Side-chain changes in a nanobody against a DUF3152 domain-containing protein

The starting design is a 113-residue nanobody (VHH) modelled against a DUF3152 domain-containing protein from Actinomycetes. It meets the target with CDR2, CDR3 and part of its framework. The structures and binding outcomes described here all come from computation, and none has been measured.

Target sequence, which may be one domain of the protein: MVLATGGVLAGAPLFSGVSDRGALPVDVDQPRRPDAQVGPGLVGAQPVHPGAVVKRKEPRAVPEAGSGEFEVAAAPDLLPGSADVAYTVEVERPLPFTPAEVAREVEATLRDPRSWGGRLGVTLRRVEARPGLRILLATPATTDALCAPLDTAGRVSCRNGPLVVLNAVRWASAVPWYADAVSSYRTYVVNHEVGHALGRPHQRCPGPGSPAPVMQQQTYGLQGCRRSVWPSPAEVGGS

Starting nanobody: DVQLVESGGGLVQPGGSLRLSCAASESISSDTVMAWYRQGPGEQRELVAVIAAGNKLIYADSVKGRFTISRDNAKNMVYLLMSNLRPEDTAVYYCNRLGYKPWGQGTQVTVSS

The predicted pose of the binder on its target:
């Protein structure tokens, strides 16, 4: 945990306010000098065969609003104190995702050695009761309500105190620059929002062509960076 | 657990007004996210109004301009002032700390001509 010297702390970190208050999350002045022409010509975004049919699954339809009731994914019991962070994975009814499938994806991300747990030496374990952190997959309306006063406009996820709130539209469809890799977007958003729970501040793209920090707000854009879904070395070392 | 007791429902004519109250057993503060939901017969519970951190207010489109959520933290109370009521507002209304259990028993609002 980083000591917030002189920082403004709301009693509930409902805000991403510590990182958003003095932060300029849209402050992208790092790349203002470079000749960006090298980055845009690189491989990756261009369809090789414009006439080829991209065969991908249609995104699941996500209702705008739900019931406010969350179903908890089943998990093995943990002994008290056996993990630094005990978390639940929960899905709002009637979203078209089962708690079990969402929990498998979230857990796969958080157990990966490249995620915060492995990088910071913090144990995160999924439970079904008495969590310190609740990871909620929610409809846009419920996300907006839980993330207030942050304006999520039905399009982004957030951290609100003990809640990580994942927007189900983004879970289903990602954003355009992740459209061919929705599972990668899910990895990104889980790491990003859990990063807030672990006290990690927003970051900016460090320069065109660089991997985006996972704490960059990639849902709003890449700002010249390449998409990247794991904490960067700088994000692990920085306090 | 926070216990929530809703009250103030009743029978009202179209165009009428009601004020719903929600008493919380634990302290509610300006950082606590409180919401009103409603559930009509055979329907799923739907969000009506939110009062969130920083006193940010969010309303369902169907009630904007007619309903007002407020709170009195000294009394641990949340209110829903309902104006210009319509038959489609007929439902059981529930107060809840958004994202948490348990739910209260609710209070019935019936709007009939």
């Amino acid at each position: 945990m980083v000591l917030a010297t002189g920082g403004v702390l709301a009693g509930a970190p409902l805000f991403s306010g510590v990182s958003d208050r003095g932060a300029l999350p849209v402050d992208v002045d790092q790349p203002r000098r470079p000749d960006a022409q090298v980055g845009p010509g690189l491989v990756g975004a261009q369809p090789v065969h414009p006439g080829a049919v991209v065969k991908r699954k249609e995104p699941r339809a996500v209702p705008e609003a739900g019931s406010g009731e969350f179903e908890v994914a089943a998990a093995p019991d943990l002994l008290p104190g056996s993990a630094d962070v005990a978390y639940t994975v929960e899905v709002e009814r009637p979203l078209p995702f089962t708690p079990a499938e969402v929990a498998r994806e979230v857990e796969a991300t958080l157990r990966d050695p490249r995620s915060w747990g492995g990088r910071l030496g913090v144990t995160l374990r999924r439970v079904e009761a008495r969590p310190g952190l609740r990871i909620l997959l929610a409809t846009p309306a419920t996300t907006d309500a839980l993330c207030a006063p942050l304006d999520t406009a039905g399009r982004v996820s957030c951290r609100n105190g003990p809640l990580v709130v994942l927007n189900a539209v983004r879970w289903a469809s990602a954003v355009p620059w992740y459209a061919d890799a929705v599972s990668s977007y899910r990895t990104y958003v889980v790491n990003h929002e859990v990063g807030h729970a672990l006290g990690r501040p927003h970051q900016r793209c460090p320069g065109p062509g660089s991997p985006a920090p996972v704490m960059q707000q990639q849902t709003y854009g890449l700002q010249g960076c390449r998409r990247s879904v794991w904490p960067s070395p700088a994000e692990v070392g920085g306090s | 657990d926070v216990q929530l007791v809703e009250s103030g429902g009743g029978l009202v004519q179209p165009g009428g007004s009601l004020r719903l109250s929600c008493a919380a057993s634990e302290s509610i503060s300006s950082d606590t996210v409180m919401a009103w939901y409603r559930q009509g017969p055979g329907e799923q519970r739907e969000l009506v109004a939110v009062i969130a951190a920083g006193n940010k207010l969010i309303y369902a489109d169907s009630v904007k301009g007619r309903f007002t959520i407020s709170r009195d933290n000294a009394k641990n109370m949340v209110y829903l002032l309902m104006s210009n009521l319509r038959p489609e507002d007929t439902a059981v209304y529930y107060c809840n700390r958004l994202g948490y259990k348990p739910w209260g028993q609710g209070t019935q609002v019936t709007v009939s001509s």

Residues are numbered sequentially along each chain, not by an antibody scheme. In the binder's CDR2, Val50 and Ile58 rest on Ala145 in a target helix, while Lys56 lies against target Ala148 and Pro149 in the following loop. In CDR3, Leu98 covers target Ala145 and Leu146, and the backbone of Gly99 hydrogen-bonds to target Arg134. From the framework, Tyr37 sits on target Ser67 and Gly68, Arg45 forms a salt bridge with target Glu69, and Trp103 leans on that same glutamate.

All changes are in the binder. Each mutant is made from the running best, initially the starting design, and compared with it.

Asp31Tyr, in CDR1, is strongly disfavored by the calculation. The aspartate has no stable contact with the target, yet with tyrosine the nanobody can no longer be placed reliably. The bulky ring or the lost charge may be responsible, but the contacts do not explain the result.

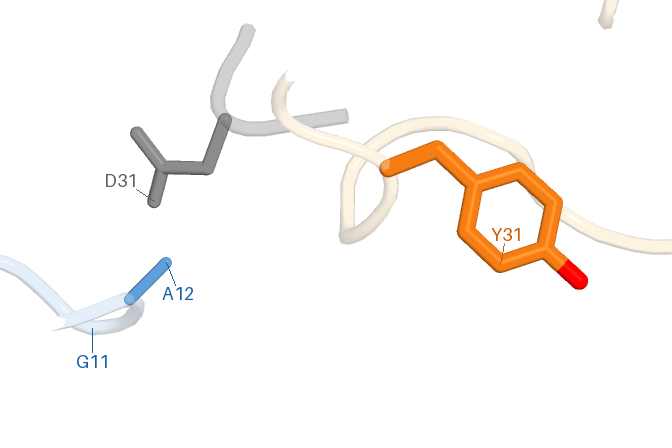
Asp31Tyr laid onto the earlier design's pose, with the old side chain in gray, the new one in orange and target Gly11 and Ala12 in blue. Here and below, any dashes link polar atoms that lie close in one sampled model; some don't hold up in repeat predictions, and the text doesn't count them.

Leu98Ser, in CDR3, ranks far worse. Leucine lies over target Ala145 and Leu146, whereas the serine mutant has no well-defined binding mode. A short, polar side chain is probably a poor cover for this nonpolar stretch of helix. The starting design remains the running best.

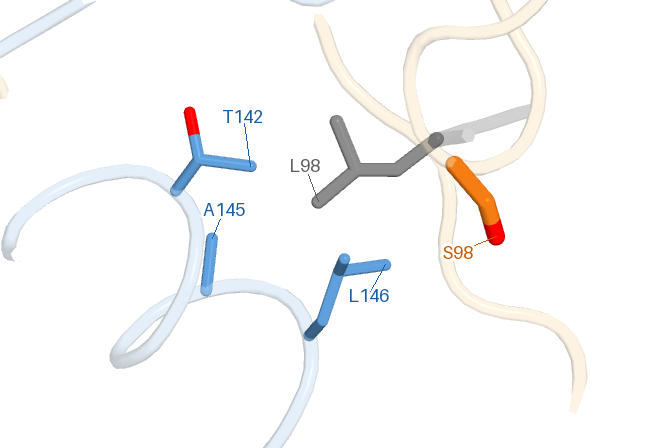
Leu98Ser laid onto the earlier design's pose, with target Thr142, Ala145 and Leu146.

With Val33Pro, in CDR1, predicted affinity increases greatly. Valine only grazes target Ala145 and Asn160, while proline settles against target Leu146. Contacts also appear elsewhere: binder Leu47 meets target Ser67, and binder Ala52 and Ala53 meet target Ala145 and Ala148, respectively. Proline offers a compact nonpolar ring and restricts the backbone, which may let the surrounding surface sit closer to the target. The change is carried forward.

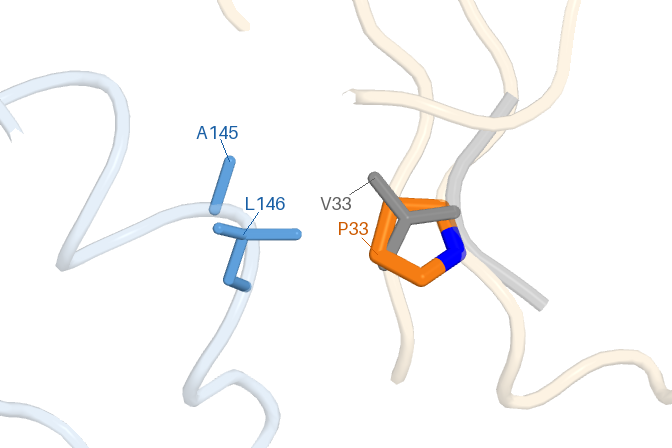
Val33Pro, with the old binder laid onto the new pose beside target Ala145 and Leu146.

Ile58Met, in CDR2, has a positive predicted effect. Isoleucine touches target Ala145, and methionine keeps that contact while adding target Ala141, one helical turn away. Its longer, unbranched side chain seems well suited to stretching across the two small alanines. The running best now carries Val33Pro + Ile58Met.

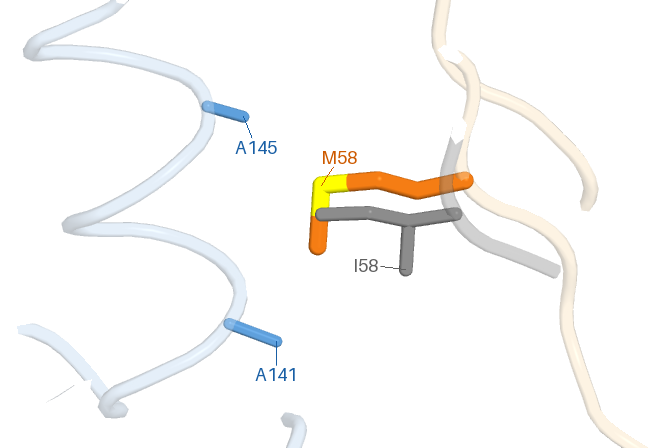
Ile58Met with target Ala141 and Ala145.

Ser30His, in CDR1, ranks about the same as the running best. The pose shifts, but neither serine nor histidine holds a steady contact with the target, so the imidazole ring appears to have nothing to add. The change is not kept.

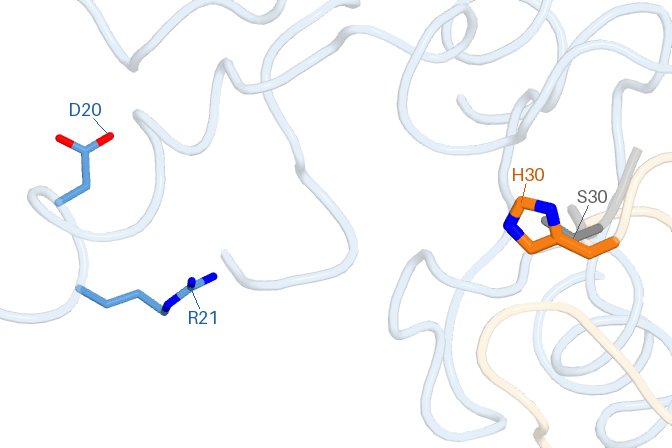
Ser30His with target Asp20 and Arg21.

The Leu98Phe mutant is expected to be a much weaker binder. In the running best this CDR3 leucine rests on target Leu146, and with phenylalanine no dependable pose emerges. Nonpolar character alone is apparently not enough. Since both the small serine and the large, flat ring do badly, the site probably depends on something close to leucine's size and shape.

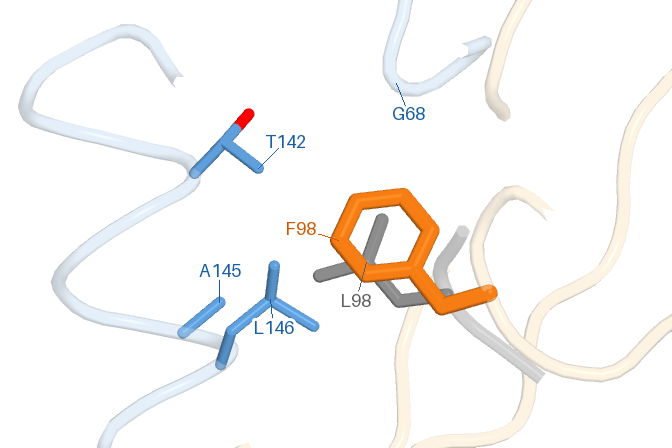
Leu98Phe with target Gly68, Thr142, Ala145 and Leu146.

Asp31Asn leaves predicted affinity essentially unchanged. In the running best the CDR1 aspartate just brushes target Ala23, and asparagine makes similarly faint contacts with target Val26, Pro149 and Asn160. Elsewhere, binder Gln44 loses the packing it has against target Arg93. The negative charge looks dispensable, which points toward bulk as the trouble with tyrosine here, although that was tested on an earlier design. Asp31 stays.

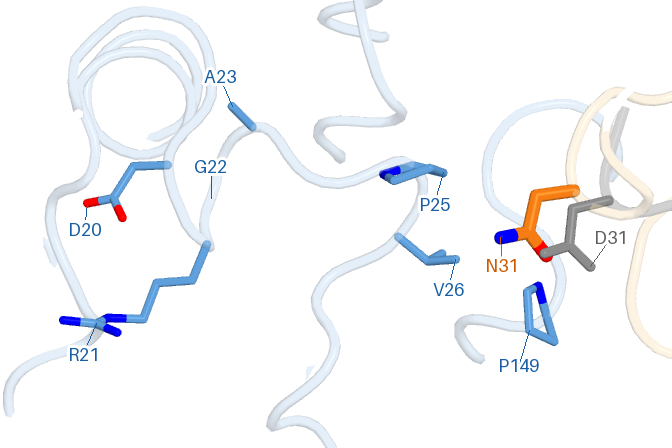
Asp31Asn with nearby target residues, including Ala23, Val26 and Pro149.

For Gly99His, in CDR3, the predicted effect is strongly negative. Glycine uses its backbone to hydrogen-bond both to the backbone of target Gly68 and to target Arg134. The histidine mutant cannot be positioned with confidence. Glycine allows a close approach and backbone angles that other residues find costly, so adding a side chain plausibly disrupts both bonds.

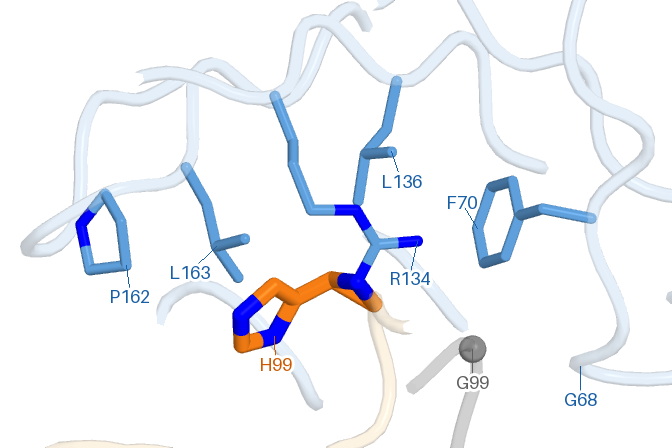
Gly99His with target Gly68, Phe70, Arg134, Leu136, Pro162 and Leu163.

Tyr100Trp, at the next CDR3 position, ranks far worse. Tyrosine lightly touches target Arg134, Pro162 and Leu163. Tryptophan retains only the marginal contact with Arg134, and the nanobody shifts on the target. The lost contacts are slight for so large an effect, so the bigger ring may instead be unsettling its binder neighbors, Leu98 and Gly99.

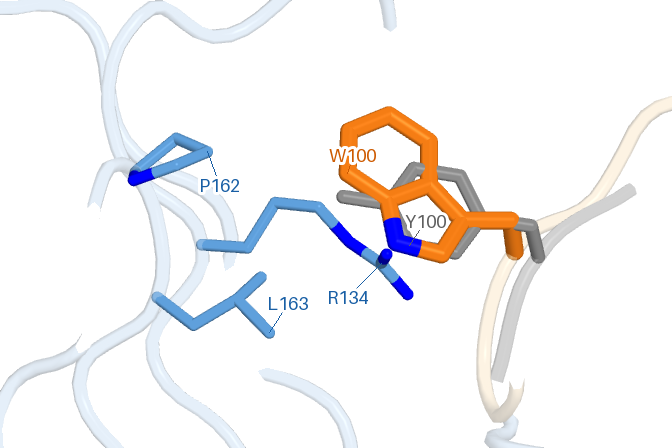
Tyr100Trp with target Arg134, Pro162 and Leu163.

The calculation neither favors nor disfavors Ser30Tyr. Like serine and histidine, tyrosine finds no lasting partner on the target from this CDR1 position. The packing of binder Gln44 against target Arg93 is lost again, with no evident cost. The running best keeps its serine.

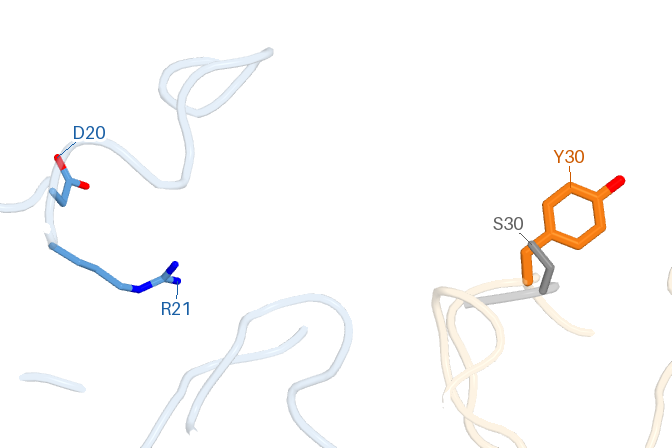
Ser30Tyr with target Asp20 and Arg21.

Gly54Leu, in CDR2, has a roughly neutral predicted effect. Glycine makes no stable contact, whereas leucine reaches target Pro149, but binder Pro33 comes away from target Leu146. One nonpolar contact may simply be traded for another, and the change is not carried forward.

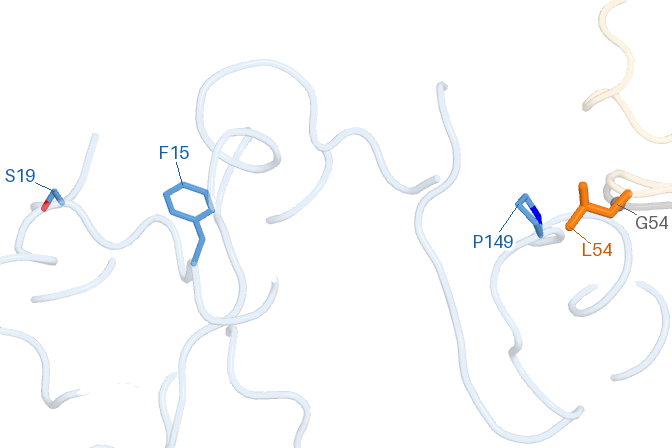
Gly54Leu with target Phe15, Ser19 and Pro149.

With Asn55Asp, also in CDR2, predicted affinity decreases. Neither residue engages the target steadily, though in the framework binder Arg45 stops packing against target Glu69. The two side chains are nearly the same size, so an indirect effect of the new negative charge is possible. The local contacts offer no explanation.

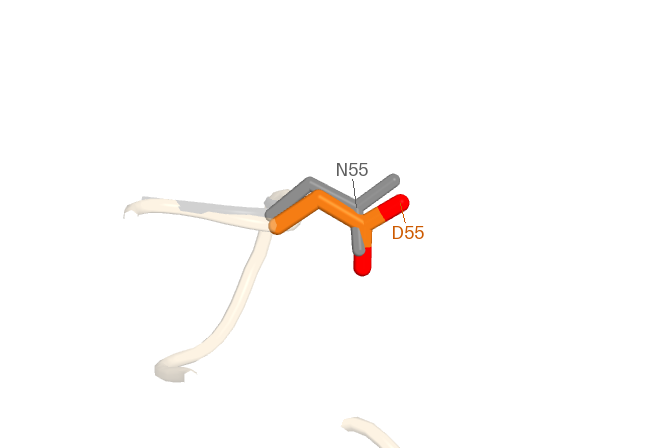
Asn55Asp, with no target residue close enough to be drawn.

Ala53Ile is heavily disfavored by the calculation. This CDR2 alanine fits against target Ala148 and Pro149, and the isoleucine mutant has no convincing placement. A methyl group may be all that fits comfortably against this loop, in which case a larger, branched side chain would push the surfaces apart.

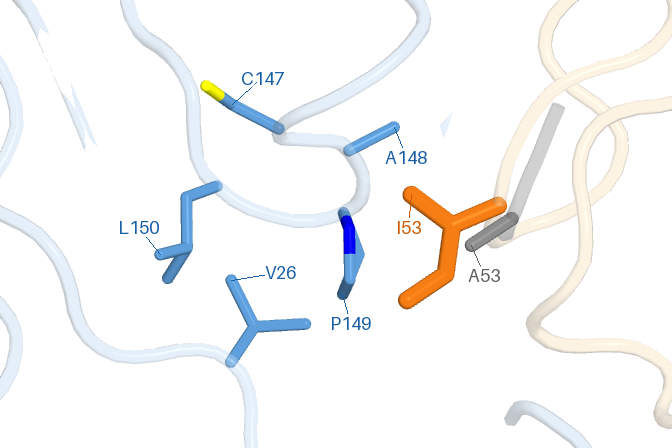
Ala53Ile laid onto the earlier design's pose, with target Val26, Cys147, Ala148, Pro149 and Leu150.

Lys56Glu, in CDR2, is expected to give a far weaker binder. In the running best the lysine only skims target Asp144 and Ala148, yet with glutamate the pose becomes uncertain. Charges interact without tight packing, so reversing this one could turn an attraction to Asp144 into a repulsion.

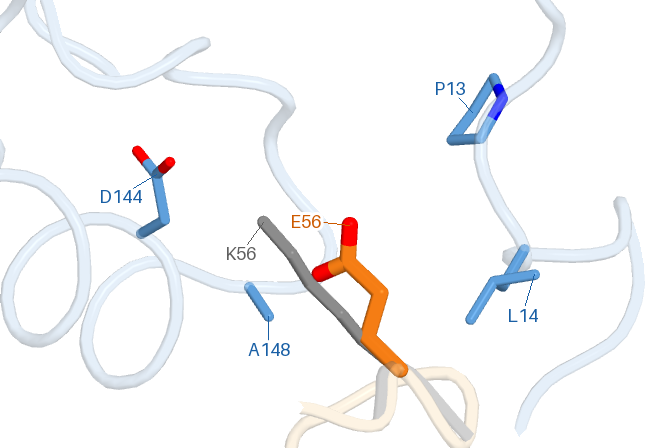
Lys56Glu laid onto the earlier design's pose, with target Pro13, Leu14, Asp144 and Ala148.

Lys101Tyr, in CDR3, brings a large decrease in predicted affinity. Lysine has just a glancing contact with target Phe70, and the tyrosine mutant yields no reliable complex. That contact does not account for the size of the loss. The lysine's charge or flexibility may matter to the loop.

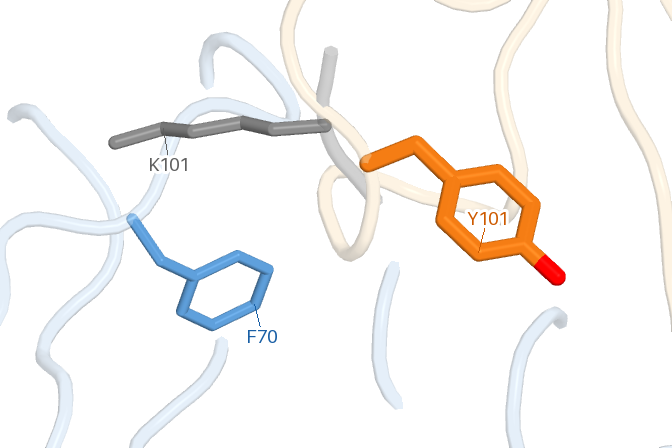
Lys101Tyr with target Phe70.

Ala53Val ranks worse than the running best. Like alanine, valine lies against target Ala148 and Pro149, but the pose moves, perhaps to make room for its two methyl branches. The penalty is smaller than with isoleucine, consistent with a tight spot in CDR2 where the cost grows with side-chain size. Alanine is retained.

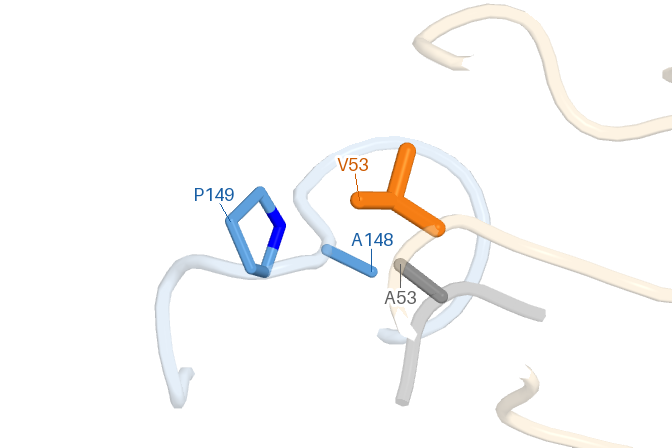
Ala53Val with target Ala148 and Pro149.

The best design overall is Val33Pro + Ile58Met. It ranks far better than the starting design, and its interface is predicted with moderate confidence.

Final nanobody: DVQLVESGGGLVQPGGSLRLSCAASESISSDTPMAWYRQGPGEQRELVAVIAAGNKLMYADSVKGRFTISRDNAKNMVYLLMSNLRPEDTAVYYCNRLGYKPWGQGTQVTVSS

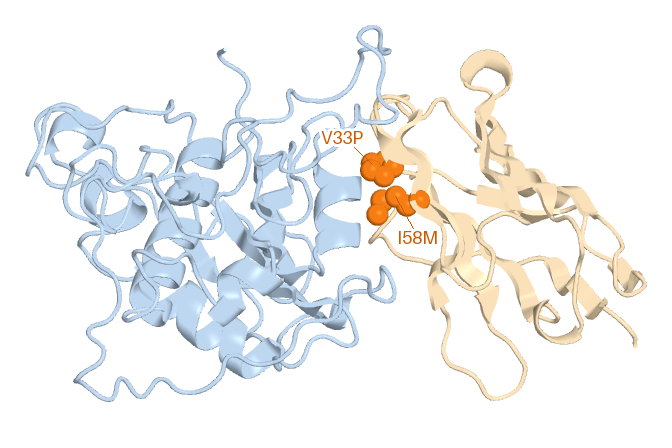
The whole final complex, with the target in pale blue, the binder in pale orange and the side chains changed by Val33Pro + Ile58Met as orange spheres.

Against this target, the predictions favor closely fitted nonpolar side chains over the helix bearing Ala141, Ala145 and Leu146 and the loop bearing Ala148 and Pro149. On the binder, that means proline at 33 and leucine at 98 against target Leu146, methionine at 58 spanning the two helical alanines, and a small alanine at 53 against the loop. Binder Ala52 adds a contact with target Ala145, though no alternative to it was tried.

A more polar patch completes the modelled interface. Here the predictions favor glycine at binder position 99, whose backbone bonds to target Gly68 and Arg134. In the framework, Tyr37 hydrogen-bonds to the backbone of target Gly68, Leu47 rests on target Ser67, and Arg45 and Trp103 hold target Glu69 by a salt bridge and packing. Binder Gln44 and the Arg45 backbone hydrogen-bond to target Arg93. These framework residues were not varied, so their value is inferred from contacts alone.

The predictions argue against extra bulk at binder positions 53, 99 and 100, serine or phenylalanine at 98, a negative charge at 55 or 56, and tyrosine at 31 or 101. Histidine or tyrosine at 30, asparagine at 31 and leucine at 54 are tolerated without predicted gain. Overall, the calculation favors a closer fit to the target helix from side chains of modest size, and none of the added aromatic rings improves the ranking.